Designing a minibinder against MraZ

The binder covered a mixed surface on the transcriptional regulator MraZ from Erysipelotrichia. Much of it was a helical stretch near the target's C-terminus, where hydrophobic side chains lay among acidic ones. Beside this were several strands and loops, including the target's N-terminus.

Target sequence: MFFGTYFHTLDNKGRIVIPSKLRAEAGRLVYILKGFDGALSIYKENEFDDLVKEIESLPFNKKNSRDYLRIQLASACQLEVDQQGRVQLPAHLLAKYGISKEVIIIGVGDHMEVWDKTTYEQYEKKVEQDFEKIAENLESHDL

Starting binder, 77 residues: SPLRFKSPEDKRRFRRLFRRFRRKMRRLKALAERGPDSPSGKQAYRTYMSWALIFVRLYEARNPDGLIEFLEMALAQ

A model of the two together, with the target as the first chain:
């Protein structure tokens, strides 16, 4: 399970270091693809295979969902984790997602996400509001 | 829609874990607000945000088993 928040920078070749606590979980090959809310998603190989199997299991009558997910998979890039634990991010994805020098990497269970720091800090406000609302509801209604 | 636990035992376990977690989250938030420029306050804020994000994602996915596992891991810290 990927867990935590890590602050990194891109180097001059667009590489980031996979946090050491996540590196054993990631293995030697990872898959990067478009993610939610302005982030790139990084999956380890077995988690990417599970994602592909999930998409392949969608019924034919779910054409809009299947087409959306197929477009997401078409953007997927297989990346090698080098001996220093770095991956080189595709420049076109960095540009599209506005990911500049300062980067936030988060573990969200079954995958990692890469965020531009400024974009992530704006997203944090929503996350805090959502968490506090959920927590208050659980406390009030006791499940 | 509400969380759907596999058993009443899992629901009770979640309630106990969540009460402890919520108390710790309030403490982290208070520490962050008290000393926002201090190293301990900054660390408290980062921990609060990391845990809040994971909790929200698992809750929105309606994943009670994942929530229990996460809460156990977080409270073991």
């Amino acid at each position: 399970m990927f867990f935590g928040t890590y602050f990194h920078t891109l180097d001059n070749k667009g590489r980031i270091v996979i946090p050491s606590k996540l590196r054993a979980e990631a293995g030697r090959l990872v898959y990067i693809l478009k993610g939610f809310d302005g982030a790139l998603s990084i999956y380890k190989e077995n988690e990417f295979d599970d994602l592909v199997k999930e998409i392949e299991s969608l019924p034919f009558n779910k054409k809009n969902s299947r087409d959306y997910l197929r477009i997401q998979l078409a953007s997927a890039c297989q990346l090698e984790v080098d001996q220093q634990g770095r991956v080189q991010l595709p420049a076109h994805l960095l540009a599209k997602y506005g990911i500049s020098k300062e980067v936030i990497i988060i573990g969200v269970g079954d995958h990692m996400e890469v965020w531009d720091k400024t974009t992530y800090e704006q997203y944090e406000k929503k996350v805090e509001q959502d968490f506090e609302k959920i927590a208050e509801n659980l406390e009030s209604h006791d499940l | 829609s509400p969380l759907r636990f596999k058993s009443p035992e899992d629901k009770r376990r979640f309630r106990r874990l969540f009460r402890r977690f919520r108390r710790k989250m309030r403490r982290l938030k208070a520490l962050a607000e008290r000393g926002p420029d201090s190293p301990s306050g900054k660390q408290a804020y980062r921990t609060y945000m990391s845990w809040a994000l994971i909790f929200v994602r698992l809750y929105e996915a309606r994943n009670p088993d994942g929530l229990i596992e996460f809460l156990e891991m977080a409270l073991a810290q």

All structures and outcomes here came from prediction, so real binding could differ. Each candidate was made from the best design up to that point, called the working design, and was compared with it.

1. Y45→R, in the binder's second helix, had a neutral predicted effect. The tyrosine had packed against the target's E124 and hydrogen-bonded to it, while arginine formed a salt bridge with E128 instead. One polar interaction seems to have stood in for another, and the starting binder remained the working design.

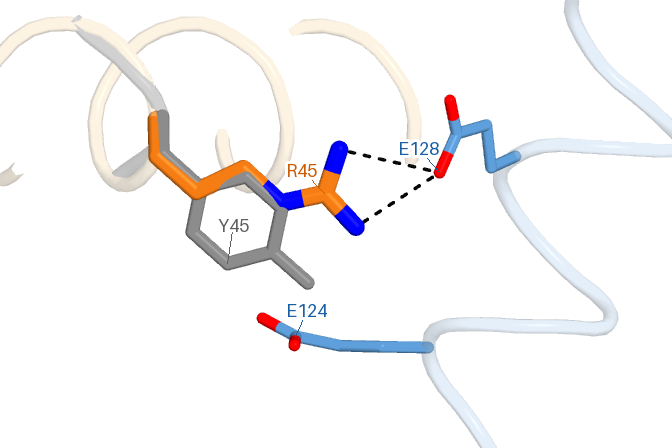
Y45→R beside target residues E124 and E128, with the old side chain in gray, the new one in orange and the target's residues in blue. Each close-up shows one of several predicted models, with close polar atoms joined by dashes; the text counts only contacts that most of the models share.

2. The predicted effect of R22→W, in the first helix, was neutral. Arginine had formed salt bridges with the target's E132 and E139 and rested against A135. Tryptophan lay against F131, A135 and E139, with a hydrogen bond to E139. Broader packing may have offset the lost charge pairing. The mutation was not kept.

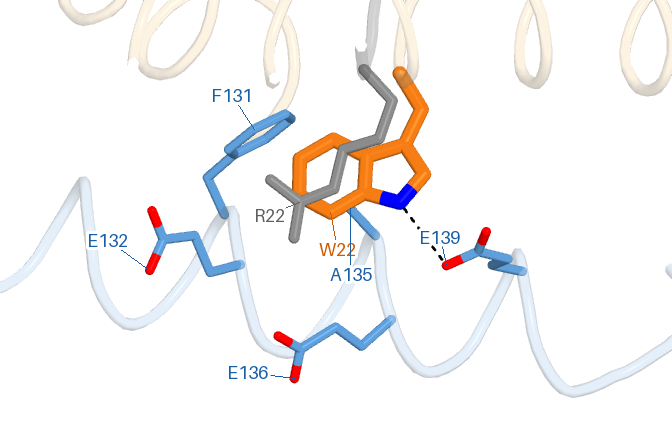
R22→W with target residues F131, E132, A135 and E139.

3. F55→Y added a hydroxyl to a ring in the second helix, with no appreciable predicted effect. Phenylalanine had touched the target's F131 and L138. Tyrosine kept only F131, and the binder's F14 also lost touch with L138. The hydroxyl found no target partner on this hydrophobic patch, and phenylalanine stayed.

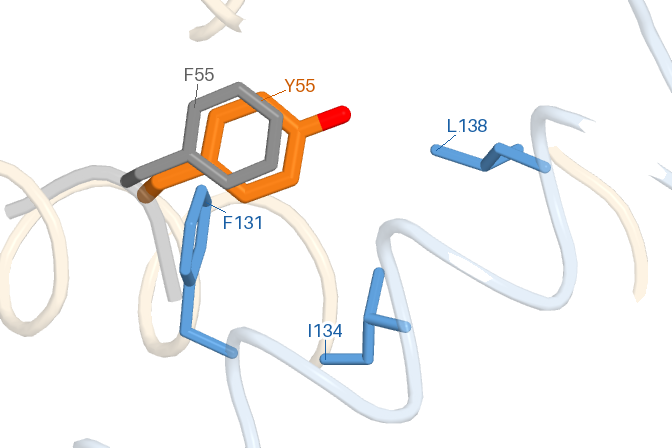
F55→Y with target residues F131, I134 and L138.

4. For R19→H, in the first helix, the prediction was neutral. Neither side chain made a lasting contact with the target, which probably explains the indifference. The neighboring binder residue F18 picked up contact with the target's E139, but the working design stayed as it was.

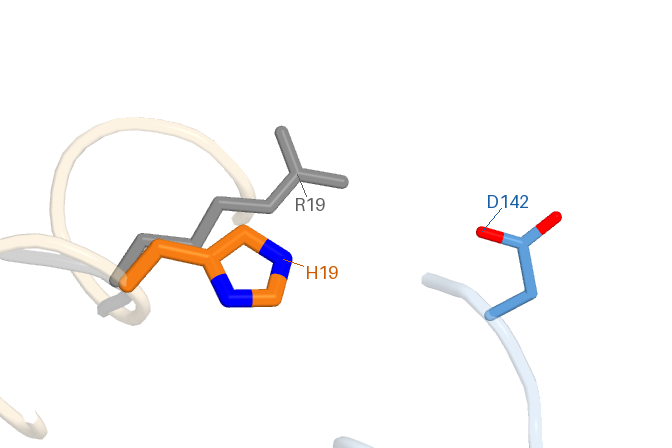
R19→H shown with the target's D142.

5. In the third helix, E69→Y had a neutral predicted effect. Both glutamate and tyrosine leaned against M1, the target's first residue. An aromatic ring can be a good partner for methionine, but this one reached nothing new and was not adopted.

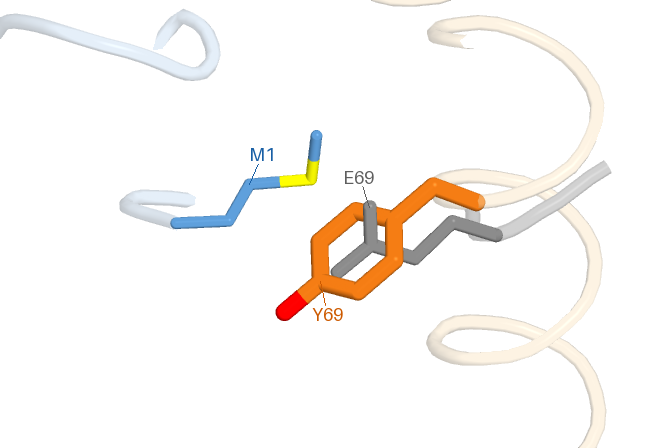
E69→Y beside the target's M1.

6. M25→I, in the first helix, left the prediction essentially unchanged. Branched isoleucine touched the target's F131 as flexible methionine had, suggesting that either hydrophobic shape could serve. Nearby, the binder's Y48 lost contact with F131 and moved its hydrogen bond from the target's E132 to E128. Methionine was retained.

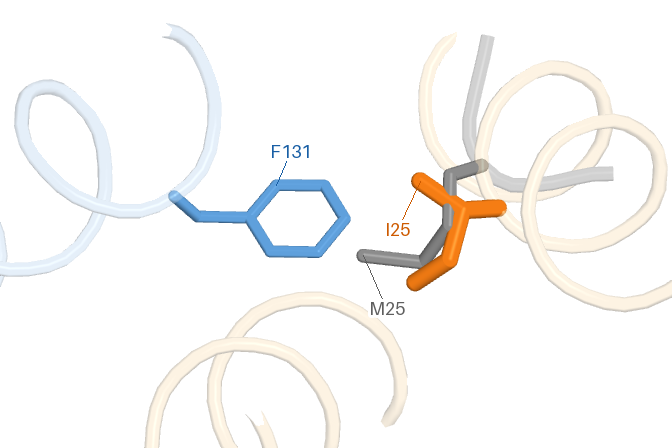
M25→I beside the target's F131.

7. R15→N, also in the first helix, came out neutral in prediction. Asparagine preserved arginine's contact with the target's terminal L143 and added a hydrogen bond to the backbone of D142. Arginine had made that same bond in some other candidates, also without benefit, so it seems to have been worth little. The mutation was set aside.

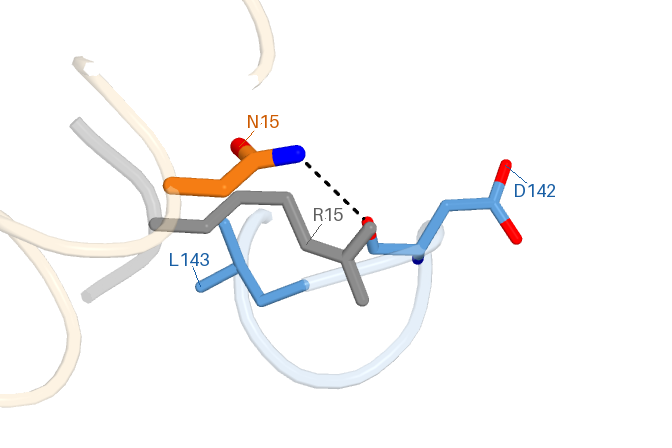
R15→N with target residues D142 and L143.

8. Enlarging a first-helix ring with F14→W had a neutral predicted effect. Phenylalanine had touched both L138 and L143 on the target, whereas tryptophan touched only L138. The extra bulk was tolerated but reached no additional partner, so the working design kept F14.

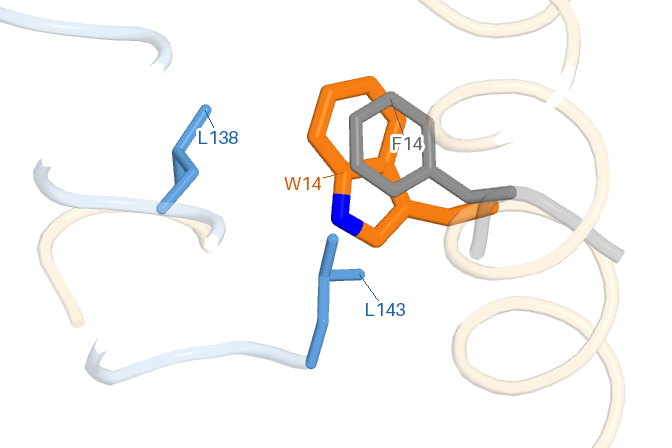
F14→W with target residues L138 and L143.

9. R19→K made no real predicted difference. Lysine preserved the positive charge at this first-helix position but, like arginine and histidine, had no consistent target partner. The position appeared to lie outside the interface, and arginine stayed.

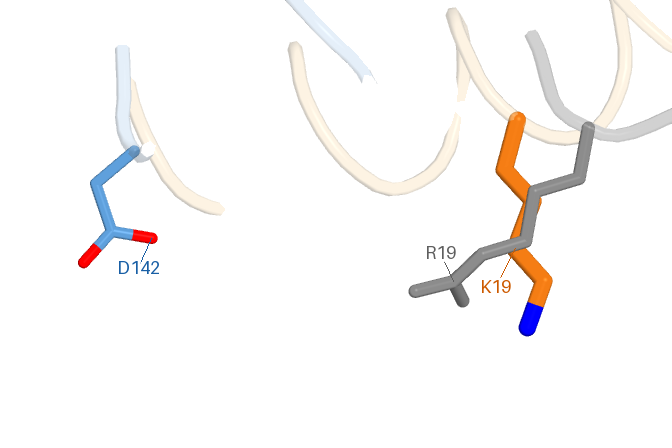
R19→K shown with the target's D142.

10. The predicted effect of Y48→H, in the second helix, was neutral. Tyrosine had packed against the target's E128 and F131 and hydrogen-bonded to E132, while the smaller histidine only hydrogen-bonded to E128. The binder's K29 lost its salt bridge with E132, but its S50 and L53 reached the target's T5 and Y120, respectively. Gains and losses may have canceled, and Y48 was retained.

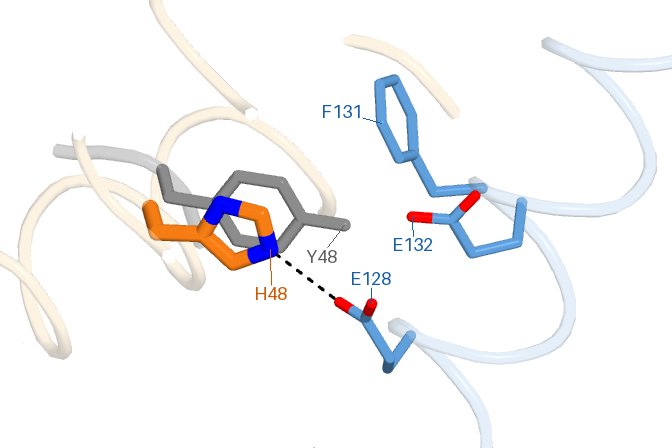
Y48→H with target residues E128, F131 and E132.

11. F18→M, in the first helix, was neutral in its predicted effect. Methionine kept the ring's contact with the target's A135 but not with L138. Salt bridges from the binder's R22 to E132 and from R26 to E139 also disappeared, while its F55 gained contact with I134. The contacts do not show why those losses cost so little. The mutation was not carried forward.

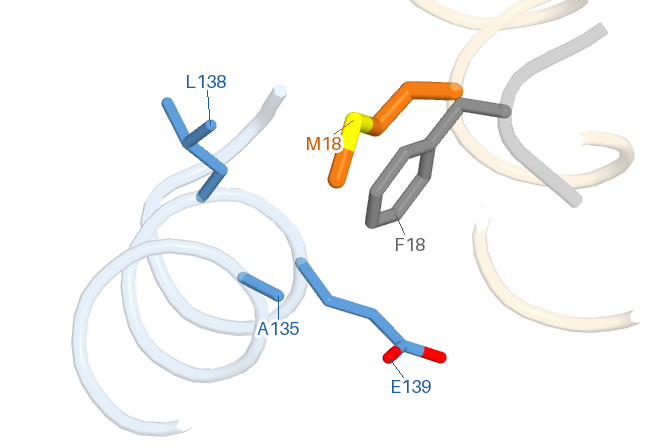
F18→M with target residues A135, L138 and E139.

12. With R15→M, the predicted effect was again neutral. Methionine rested against the target's L143, as arginine and asparagine had. Since charged, polar and hydrophobic side chains fared alike, this first-helix contact seemed to demand no particular chemistry. The working design was unchanged.

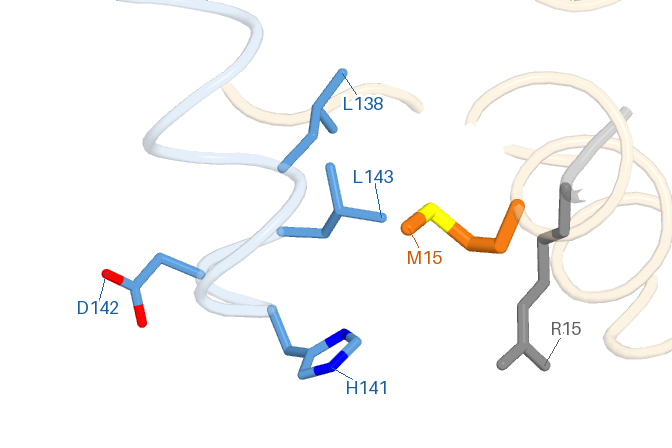
R15→M with target residues L138, H141, D142 and L143.

13. E69→Q removed a negative charge from the third helix, for a neutral predicted effect. Glutamine did not maintain the contact with the target's M1, and the binder's R46 lost contact with the target's F7. Together with the tyrosine result, this suggested that position 69 contributed little. Glutamate remained.

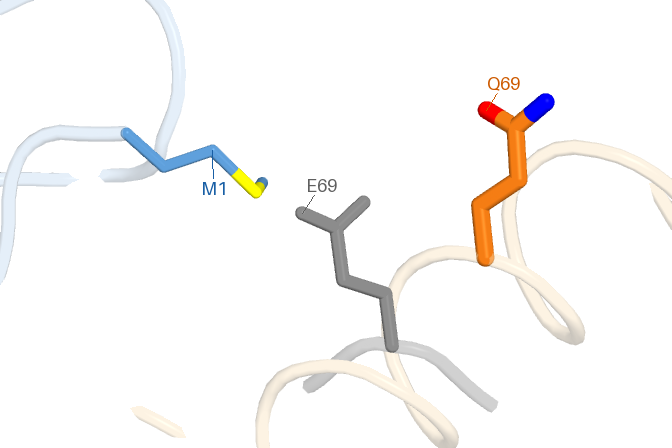
E69→Q shown with the target's M1.

14. R22→L, in the first helix, had no notable predicted effect. Leucine gave up the salt bridges to the target's E132 and E139 and packed against F131, A135 and E139, much as tryptophan had. Apparently this mixed patch accepted either charge pairing or hydrophobic cover. Arginine was kept.

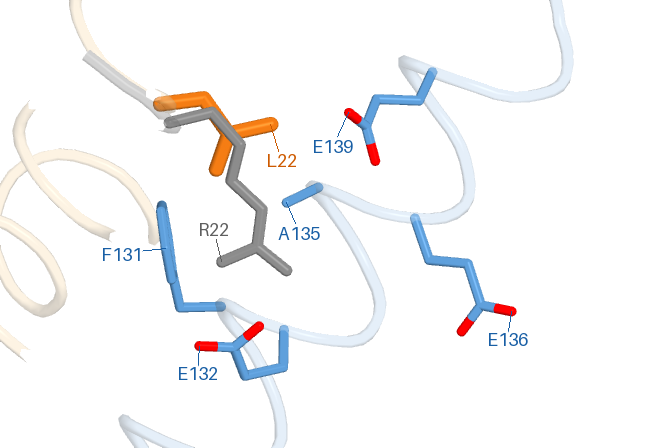
R22→L with target residues F131, E132, A135 and E139.

15. In the second helix, R57→T proved neutral in prediction. Arginine's salt bridge to the target's E113 and hydrogen bond to Y123 gave way to threonine's contact with V108. Elsewhere, the binder's S50, L53 and I54 gained contacts with the target's T5, Y120 and G4, respectively, and its E60 no longer sat near the like-charged D130. These changes may have made up for the loss, but the mutation was not adopted.

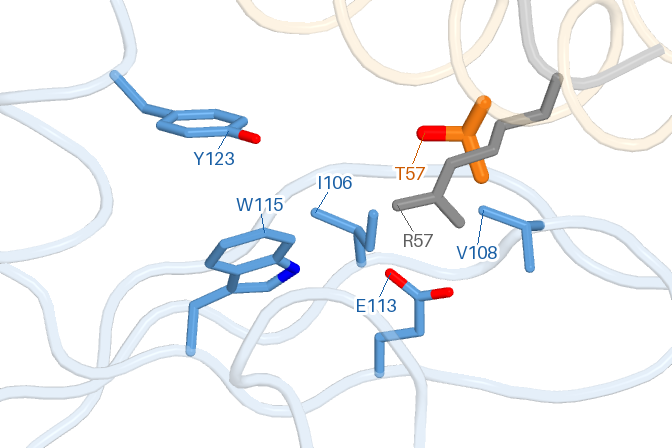
R57→T with target residues V108, E113 and Y123.

16. M49→G removed a side chain from the second helix, and the predicted effect was positive. Methionine had packed against the target's E124, V127 and E128, whereas glycine only grazed Y120 and V127. Other binder residues gained contacts: S50 with the target's T5, I54 with I106, and R57 with V108, although L53 lost Y123. Glycine usually destabilizes a helix, but here removing bulk may have let the helix settle closer to the target's strands. This became the working design.

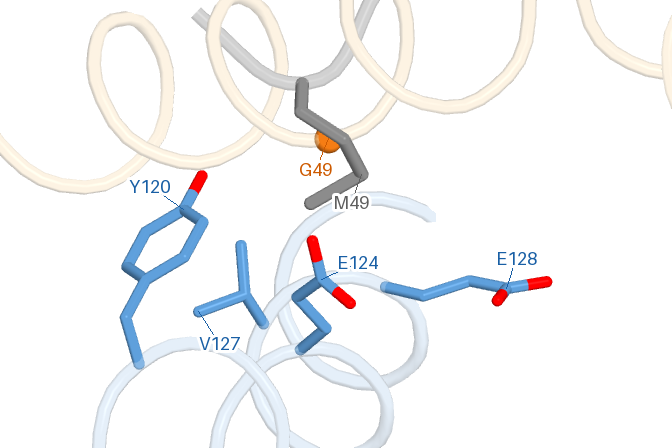
M49→G with target residues Y120, E124, V127 and E128.

17. Y45→R, now tried alongside G49, had a neutral predicted effect. In this working design the tyrosine only brushed the target's E124, and arginine again formed a salt bridge with E128. Such a bridge may gain little because charged groups must shed water to pair. The working design kept Y45.

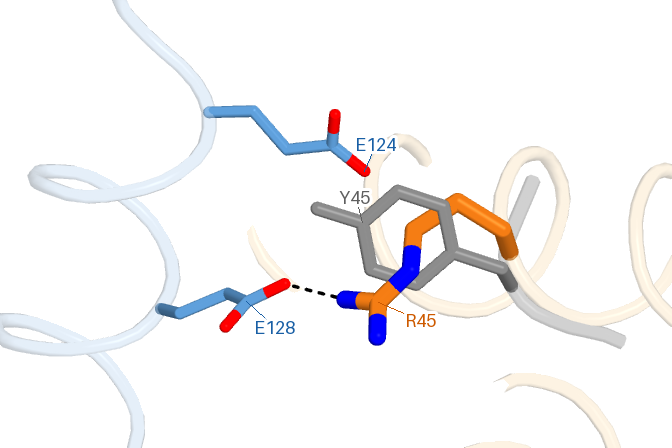
Y45→R in the G49 design, with target residues E124 and E128.

18. For L53→Y, in the second helix, the predicted effect was positive. Leucine had touched the target's I106 and V127. Tyrosine kept both, extended to E113, W115 and Y120, and hydrogen-bonded to E113 and W115. A ring tipped with a hydroxyl plausibly suited this site between strands and helix, which offered both hydrophobic surface and polar partners. The gain came despite lost salt bridges from the binder's K29 to E128 and from R57 to D37. Y53 joined G49 in the working design.

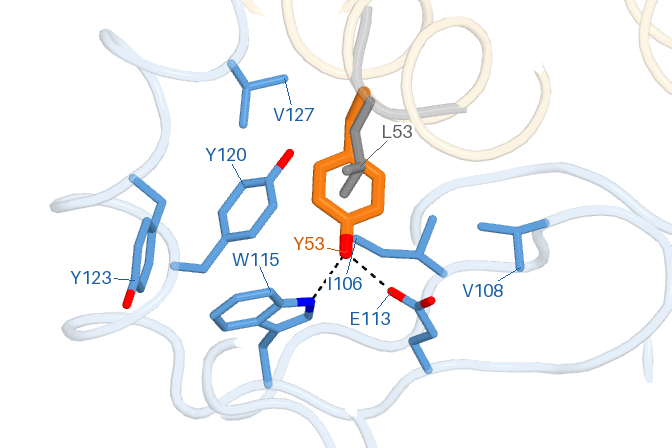
L53→Y with target residues I106, E113, W115, Y120 and V127.

19. M73→W, in the third helix, had a positive predicted effect. In the working design, methionine had touched the target's F3, and tryptophan covered both F3 and G4, although the binder's L58 lost contact with F3. A broad, flat ring may have fitted well here because glycine leaves the backbone accessible. The mutation was kept.

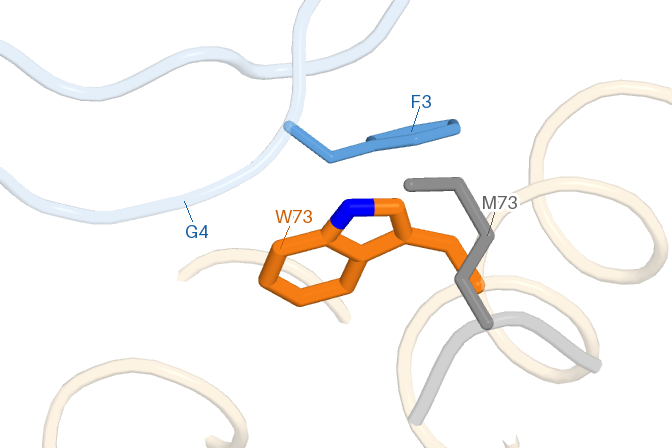
M73→W with target residues F3 and G4.

The best design overall carried M49→G/L53→Y/M73→W. Its predicted advantage over the starting binder was large, and its interface was modelled with confidence.

Final sequence: SPLRFKSPEDKRRFRRLFRRFRRKMRRLKALAERGPDSPSGKQAYRTYGSWAYIFVRLYEARNPDGLIEFLEWALAQ

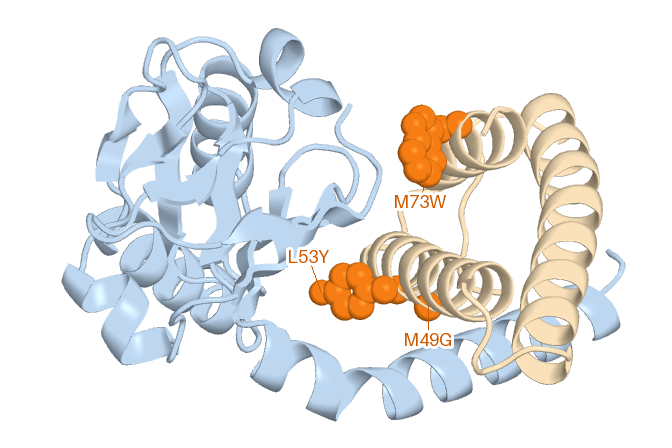
The final complex, with the target in pale blue, the binder in pale orange and the side chains that differ from the start as orange spheres.

For this target, the predictions favored a hydrophobic face against the C-terminal helical stretch. Binder residues F21, M25, Y48, A52, F55 and V56 gathered around the target's F131, while F14, F18, F55 and Y59 covered L138. Around them, the binder's R22, R26 and K29 paired with the target's E132 and E139, and R57 paired with D37 and E113. The substitutions tried among these positions were all neutral, so their exact side chains were not shown to be essential.

The predicted gains came from the second and third helices. They favored minimal bulk at binder position 49, a ring able to hydrogen-bond with the target's E113 and W115 at position 53, and a large aromatic over the target's F3 and G4 at position 73. Each gain was built on the one before, so the later mutations might not work as well alone.

No mutation had a clearly negative predicted effect, so the cautions are modest. The predictions argued against a long side chain such as methionine at binder position 49, and gave no reason to pursue the changes tried at 15, 19, 45 or 69. An added salt bridge or hydrogen bond was not enough by itself, and what the predictions appeared to favor was a closer fit against the target's strands and N-terminal loop.